# Mutating a nanobody against an HPt domain-containing protein

The target is an HPt domain-containing protein from Fundidesulfovibrio magnetotacticus.

Target sequence: MRERFRVAFGLPEESVDHLVATSRKAVAQGLARLAASCATGDRAALSHWSHSLKGSLLNAGLDDEALRARRIEELAASAPMDVLAGRVAILSLGLAAFLDGS

Starting nanobody, numbered sequentially: QVQLVEYGGGSVQAGGYLRLSCVASGSLSSLELVGWYRQAPGKERELVASILSDGITDYADSVKGRFTISRDNAKNTVYLQMNSLKPEDTAVYYCAALSHRNLLRAYWGQGTQVTVSS

The two are predicted to dock like this:
């Protein structure tokens, strides 16, 4: 992720550090909102926050995780809530390395 | 609180198999999700397999049909059976887990090396 920002945008190291921290915060917040949407059974919120998180993940270069968020978005209207909650947990585990700041 | 230790890494030739174990220091039932990450040289860590507390599994496309994750709650252990190994599977494999209490904080093992030679 850091190299993608540096190479693609030509940014100095200090700006890359800020963008990485901002991306991590946005991803953590989006994930928390997605999990809350499962807890309330809110399918529209699930669709909204999975779509929003997918965008954040693509921007951060986290393509496999973005595919997991896209799958949640695709299933939000129709899948049983326990299936959606399990997929949110899987997405959370897939983001664990990124959120720990490695 | 929870400690994870990986076992079973080693060197094999392409087409071979290995079985990794992840032993948890606490009750495995307190963990919502356990999975296996891998990190190849020069690459980011990637989640390759995971298993929910209810037994539902998920796999990355690159390992589907070749890797099987399973859990044995009596032994507090999660296994990764790796068949039809390829040189591309060479990596350090990490056990990782999320508790029911906080899906935003993971517990990590120290990792075990898997080397697949052609």
């Amino acid at each position: 992720m850091r190299e993608r920002f540096r190479v693609a945008f030509g940014l100095p190291e200090e700006s890359v550090d800020h963008l990485v921290a901002t991306s991590r915060k946005a991803v953590a917040q989006g994930l928390a909102r997605l999990a809350a949407s499962c807890a309330t059974g809110d399918r529209a919120a699930l669709s909204h926050w999975s779509h929003s998180l997918k965008g954040s993940l693509l921007n951060a270069g986290l393509d496999d995780e973005a595919l997991r968020a896209r799958r949640i978005e695709e299933l939000a209207a129709s899948a049983p809530m326990d299936v959606l909650a399990g997929r949110v947990a899987i997405l959370s585990l897939g983001l664990a390395a990124f959120l720990d700041g490695s | 609180q929870v400690q994870l230790v990986e076992y079973g890494g080693g060197s094999v030739q392409a087409g071979g198999y290995l079985r990794l174990s992840c032993v948890a220091s606490g009750s495995l039932s307190s963990l919502e999700l356990v999975g296996w990450y891998r990190q190849a040289p020069g690459k980011e860590r990637e989640l390759v397999a995971s298993i929910l507390s209810d037994g539902i599994t998920d796999y990355a496309d690159s390992v589907k049909g070749r890797f099987t994750i399973s859990r044995d709650n009596a032994k507090n252990t999660v296994y990764l059976q790796m068949n039809s190994l390829k040189p591309e599977d060479t990596a350090v494999y990490y056990c990782a887990a999320l508790s029911h209490r906080n899906l935003l904080r993971a517990y990590w093992g120290q990792g075990t090396q898997v080397t697949v030679s052609s």

All structures and binding changes here come from computer predictions of each variant's interface, not from measurements.

## Design 1: E32F and N102G

The binder's E32, in CDR1, grazes target A89, while N102 in CDR3 has no steady contact. This variant is predicted to perform far worse than its parent, the starting nanobody. No reliable pose emerges, and the effects of the added ring and the more flexible glycine can't be separated.

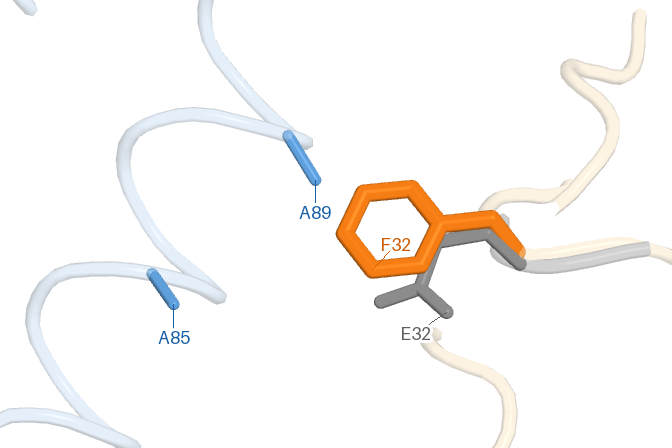
E32F laid onto the parent's pose near target A85 and A89, with the old side chain gray, the new one orange and target residues blue. Each close-up shows one of several predicted models, with close polar atoms joined by dashes; the discussion ignores those that don't recur across predictions.

## Design 2: L98N

The binder's L98, in CDR3, rests against target S92 and L93. Variant L98N behaves as a badly compromised binder in the prediction. The model cannot place it confidently, so in this parent the leucine's hydrophobic contact may be hard to spare.

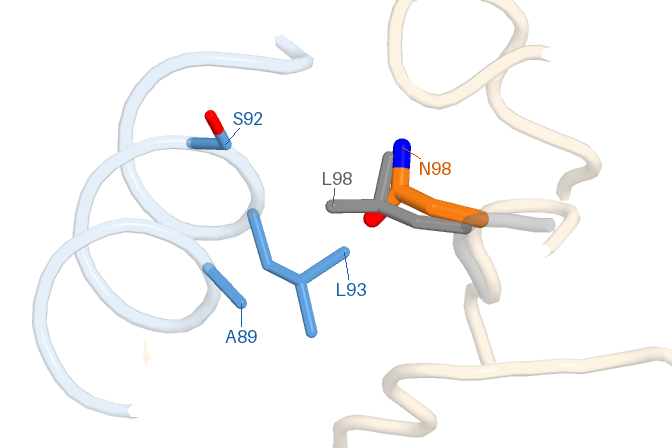
L98N laid onto the parent's pose, with target A89, S92 and L93.

## Design 3: L33A

In CDR1, L33 packs against target A89, I90 and L93. What L33A does, basically, is boost predicted binding by a large margin, and it becomes the parent. The alanine only brushes A89 and L93, but neighboring E32 now packs against A89. Leucine was probably too bulky to let the loop settle against the helix.

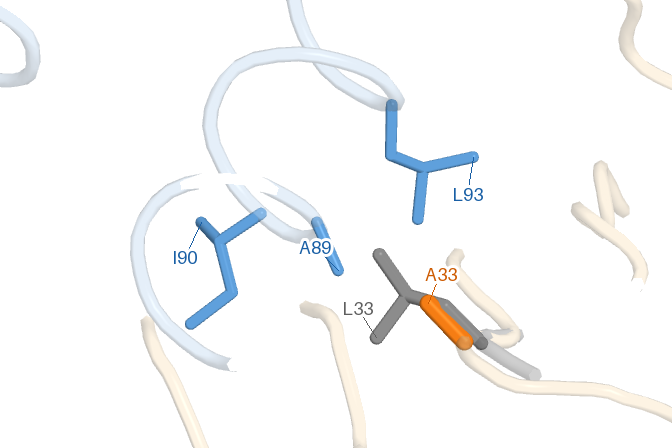
L33A with target A89, I90 and L93.

## Design 4: L52F, D58N and R101S

In CDR2, L52 lies against target G86 and I90, and D58 touches I90 and forms a salt bridge with target R68. CDR3's R101 has no steady partner. The model suggests that this trio strongly disfavors complex formation. There is no dependable pose; losing the salt bridge could matter, as could the extra bulk at 52.

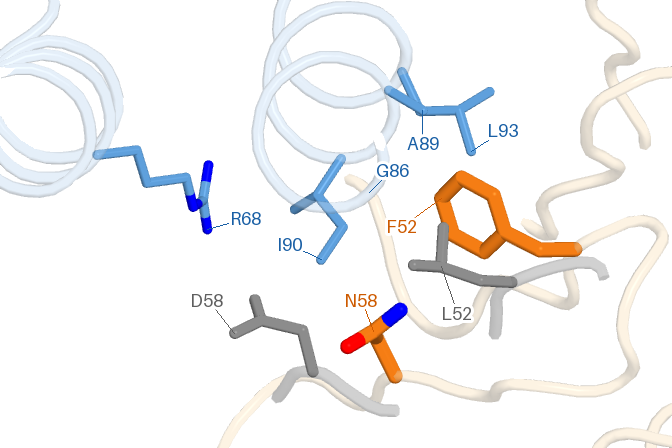
L52F and D58N with target R68, G86, A89, I90 and L93.

## Design 5: L98N on the L33A parent

The binder's L98 still contacts target S92 and L93 in this parent. With L98N, the modelled complex seems about as tightly bound, and the parent stays. N98 hydrogen bonds to the backbone of target A89, and the binder's A33 and L103 gain packing against that residue. Compared with design 2, the smaller residue at 33 apparently permits a fit that makes up for the lost leucine.

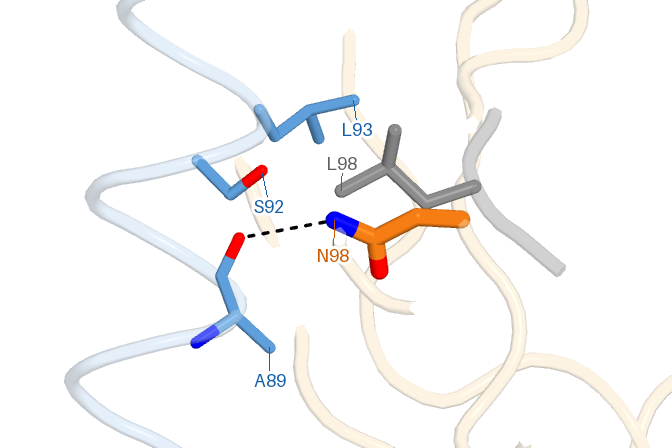
L98N with target A89, S92 and L93.

## Design 6: G35N, L103R and L104I

CDR1's G35 skims target L93. In CDR3, the backbone of L103 hydrogen bonds to target S92, and L104 packs against target L31 and A32. This combination is expected to bind much more loosely. No trustworthy pose results. Crowding at 35, a charge at 103 and altered branching at 104 are all possible causes.

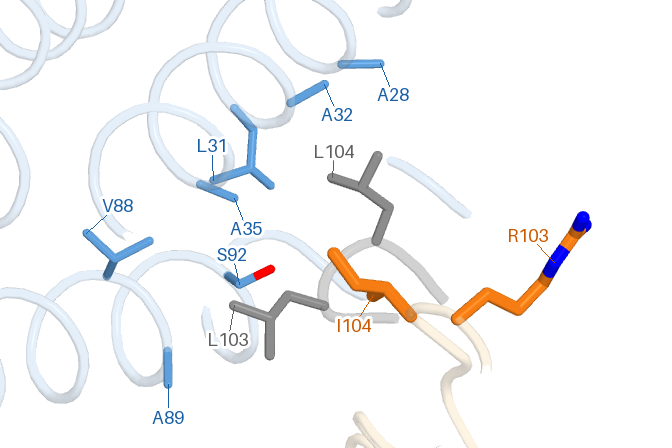
L104I and L103R laid onto the parent's pose, with target A28, L31, A32, A35, V88, A89 and S92.

## Design 7: S50H, L98F and A106P

CDR2's S50 lightly touches target I90 and L93, L98 sits against target S92 and L93, and CDR3's A106 grazes target A96. Against the target, this variant is predicted to perform far worse than the parent. Its placement is uncertain. The aromatic rings may not fit, or proline may distort CDR3.

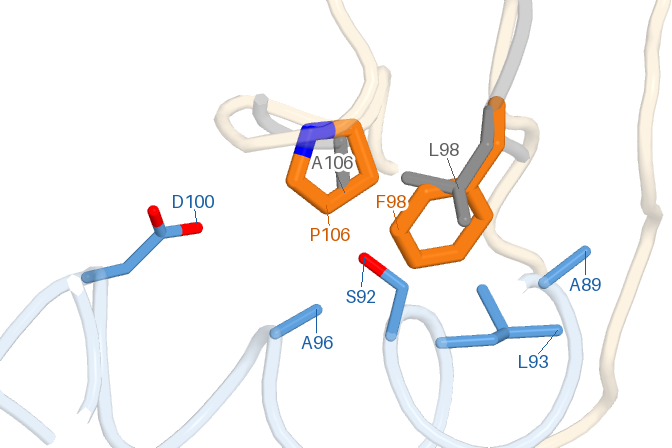
L98F and A106P laid onto the parent's pose, with target A89, S92, L93, A96 and D100.

## Design 8: S50N

Here only the binder's S50 changes, at the edge of target I90 and L93. Variant S50N is modelled as a severely weakened binder. Without a credible pose the reason is a guess, but a larger polar amide probably fits poorly beside those hydrophobic side chains.

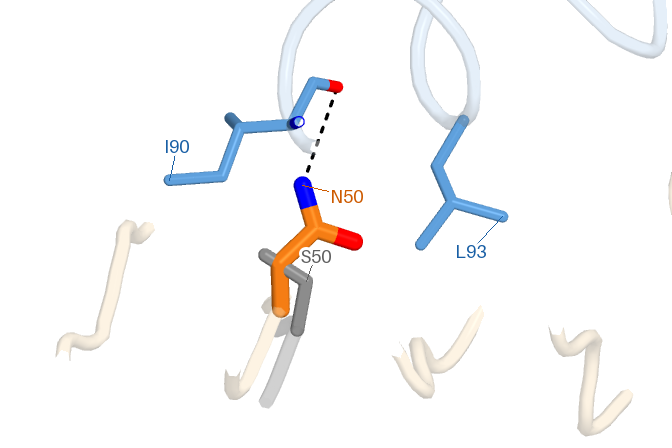
S50N with target I90 and L93.

## Design 9: E32H

The parent's E32 packs against target A89. E32H basically leaves predicted binding as it was, and is not kept. Histidine preserves that contact, while the binder's L104 loses its packing against target A32. The negative charge at binder position 32 seems dispensable.

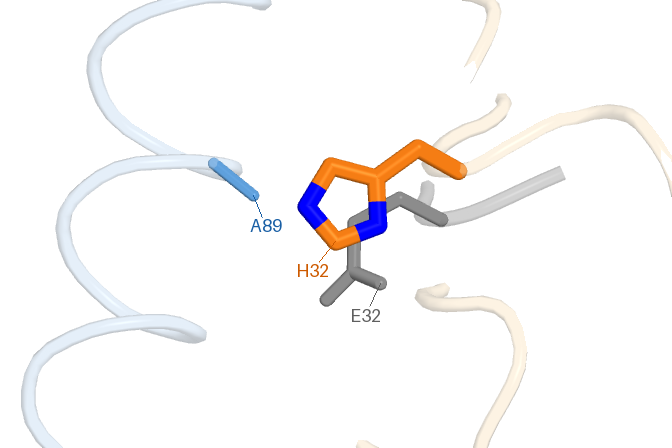
E32H with target A89.

## Design 10: L98R

This design swaps the binder's L98, lying against target S92 and L93, for a long, charged residue. L98R likely disfavors complex formation, according to the model. Yet arginine hydrogen bonds to both the side chain and backbone of target S92, and packs against target S92, L93 and A96. Those contacts don't explain the loss; partly burying a charge may cost more than they return.

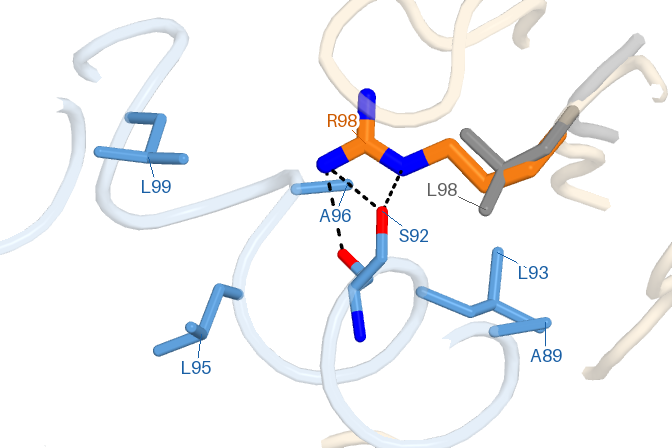
L98R with target A89, S92, L93, L95, A96 and L99.

## Design 11: A96Y, A97N and L104W

The binder's A96 and A97, at the base of CDR3, have only glancing contact with target L93, while L104 meets target L31 and A32. With these mutations, the predicted complex seems far more loosely bound. No convincing pose is found. All three side chains grow, so crowding is plausible, though its location is unknown.

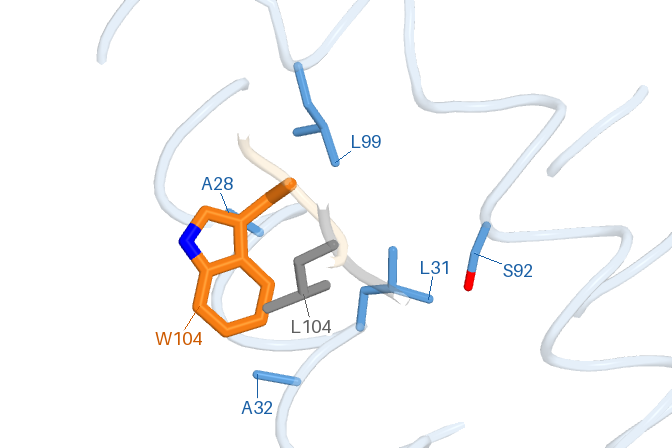
L104W with target A28, L31, A32, S92 and L99.

## Design 12: L52F, D58L and L103H

The binder's L52 contacts target G86 and I90, D58 pairs with target R68 and touches I90, and L103 bonds through its backbone to target S92. As for this set, it is predicted to bind much more loosely. The pose is again unresolved. Like design 4, it combines L52F with loss of the acid at 58, so both remain suspects.

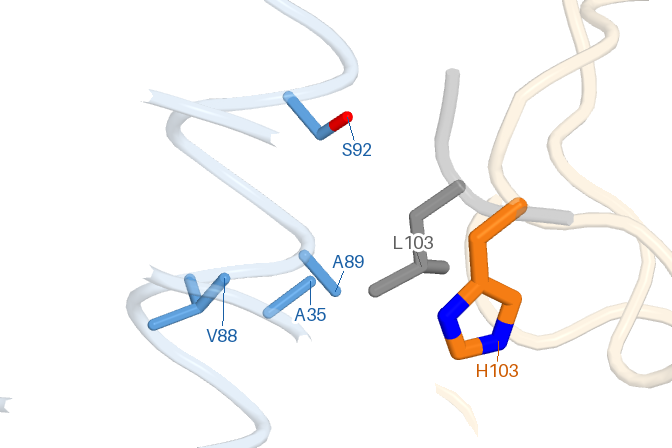
L103H laid onto the parent's pose, with target A35, V88, A89 and S92.

## Design 13: E32I, L103I and L104F

The binder's E32 packs against target A89, L103 has its backbone bond to target S92, and L104 leans on target L31 and A32. This variant performs better than the parent in the prediction and replaces it. All those contacts survive, and I103 adds packing against S92. Better hydrophobic fit is a reasonable explanation, though no single mutation can take the credit.

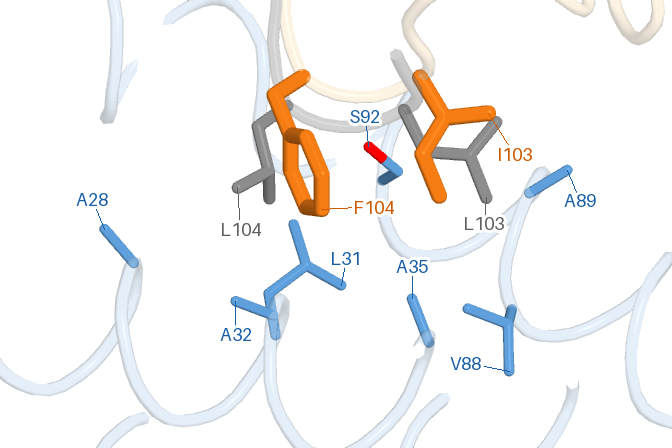
L104F and L103I with target A28, L31, A32, A35, V88, A89 and S92.

## Design 14: I32Q, A33N and L52M

In the new parent, I32 contacts target A89, A33 brushes target L93, and L52 covers target G86 and I90. The variant behaves as a heavily compromised binder in the model, with no reliable pose. Enlarging position 33 again could undo the benefit of design 3, but the other mutations may contribute.

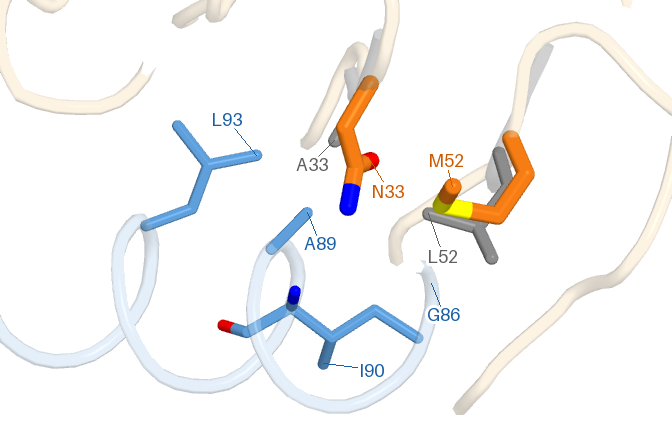
L52M and A33N with target G86, A89, I90 and L93.

## Design 15: G35W

The binder's G35, with no side chain, just reaches target L93. What G35W does is sharply reduce predicted binding. The model settles on no clear pose, and tryptophan most likely needs room that the approaching helix already occupies.

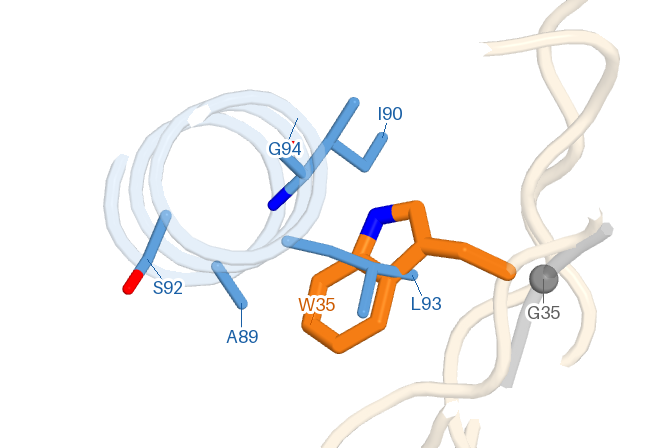
G35W laid onto the parent's pose, with target A89, I90, S92, L93 and G94.

## Design 16: G35L and D58E

The binder's G35 borders target L93, and D58 pairs with target R68 while touching I90. In the calculation, this pair strongly disfavors complex formation and yields no dependable pose. Glutamate keeps the charge, so crowding at 35 is the simpler explanation, although the longer acid might also fit badly.

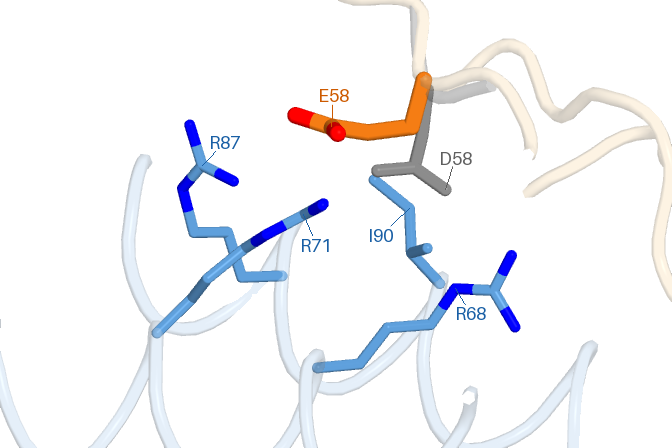
D58E laid onto the parent's pose, with target R68, R71, R87 and I90.

## Design 17: V34I, D58H and I103F

CDR1's V34 grazes target L93, D58 holds target R68 and I90, and I103 packs against target S92 and bonds to it through the backbone. With these changes, the modelled complex seems much looser. Its geometry is uncertain, and either the missing salt bridge or the added bulk could be responsible.

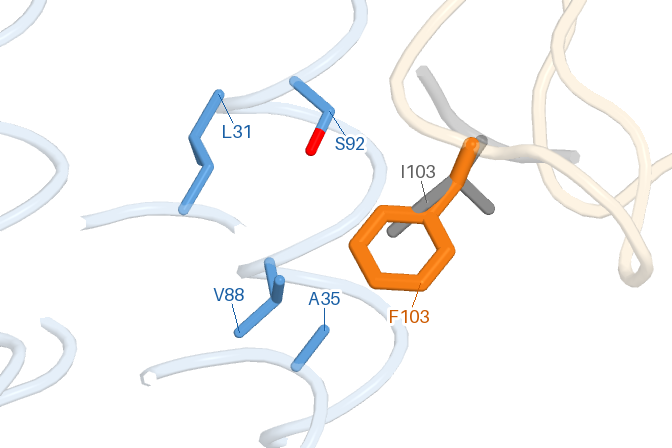
I103F with target L31, A35, V88 and S92.

## Design 18: V34I, S50Y and D58S

The binder's V34 and S50 both skim target L93, S50 and D58 touch target I90, and D58 pairs with target R68. This variant is expected to bind far more loosely, and no credible pose appears. Tyrosine enlarges a position where even asparagine fared poorly, but the lost acid and V34I confound that reading.

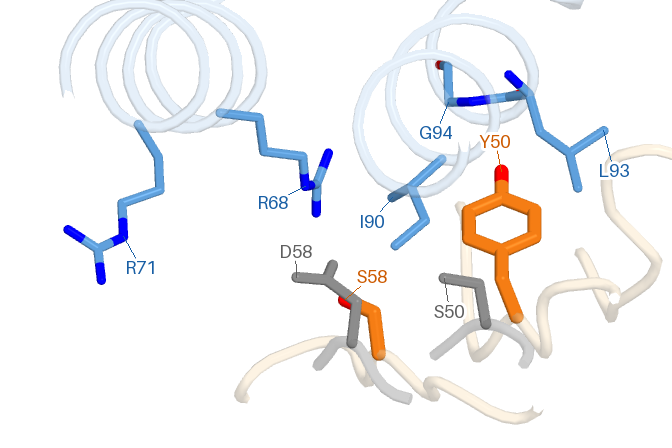
S50Y and D58S with target R68, R71, I90, L93 and G94.

## Design 19: I32Y and L98N

The parent's I32 packs against target A89, and L98 against target S92 and L93. Against the target, this variant is predicted to perform better than the parent, and it is kept. Y32 packs against target G86 and A89 and hydrogen bonds to the G86 backbone. N98 bonds to the A89 backbone, and the binder's A33 now packs against target A89, I90 and L93.

Small target residues probably leave the helix backbone accessible to these polar groups. L98N alone was neutral in design 5, but the parent differs and I32Y is never tested alone, so the credit stays with the pair.

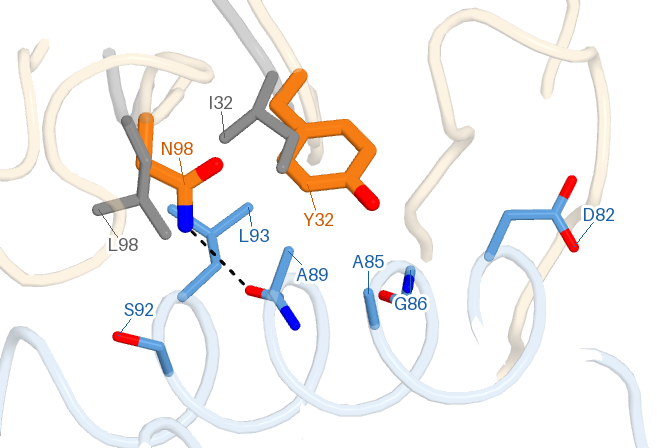
I32Y and L98N with target D82, A85, G86, A89, S92 and L93.

## The resulting nanobody

Design 19 is the best overall, carrying E32Y, L33A, L98N, L103I and L104F. Its predicted binding is far better than the starting nanobody's, and its interface is modelled with confidence.

Final sequence: QVQLVEYGGGSVQAGGYLRLSCVASGSLSSLYAVGWYRQAPGKERELVASILSDGITDYADSVKGRFTISRDNAKNTVYLQMNSLKPEDTAVYYCAANSHRNIFRAYWGQGTQVTVSS

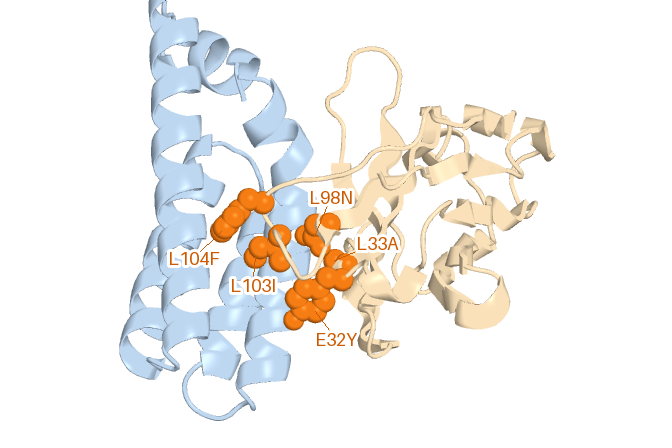
The final complex, with the target pale blue, the binder pale orange and side chains that differ from the start as orange spheres.

## What this target wants from a binder

The predictions favor a close fit along the target helix from G86 to A97. The clearest gain comes from a small alanine at binder position 33. Beside it, the favored arrangement has Y32 and N98 hydrogen bonding to the helix backbone, with asparagine at 98 tolerated only in designs that have A33. Hydrophobic CDR3 residues extend the interface: I103 against target V88, A89 and S92, and F104 against target L31, A32 and A35.

In CDR2, the best model keeps L52 against target G86 and I90, and an acidic D58 paired with target R68 and R87. Every design replacing either fares much worse, though always with other mutations present. The framework contributes too, but is never varied. Y37 bonds to the target backbone around L93 to A97, L47 contacts target R68, L93 and G94, and R45 and W108 pack against target A97.

The predictions argue against enlarging the binder's G35 or S50, restoring bulk at 33, or putting arginine at 98. Near target L93, a light contact is no sign of spare room, and small side chains are generally the safer choice.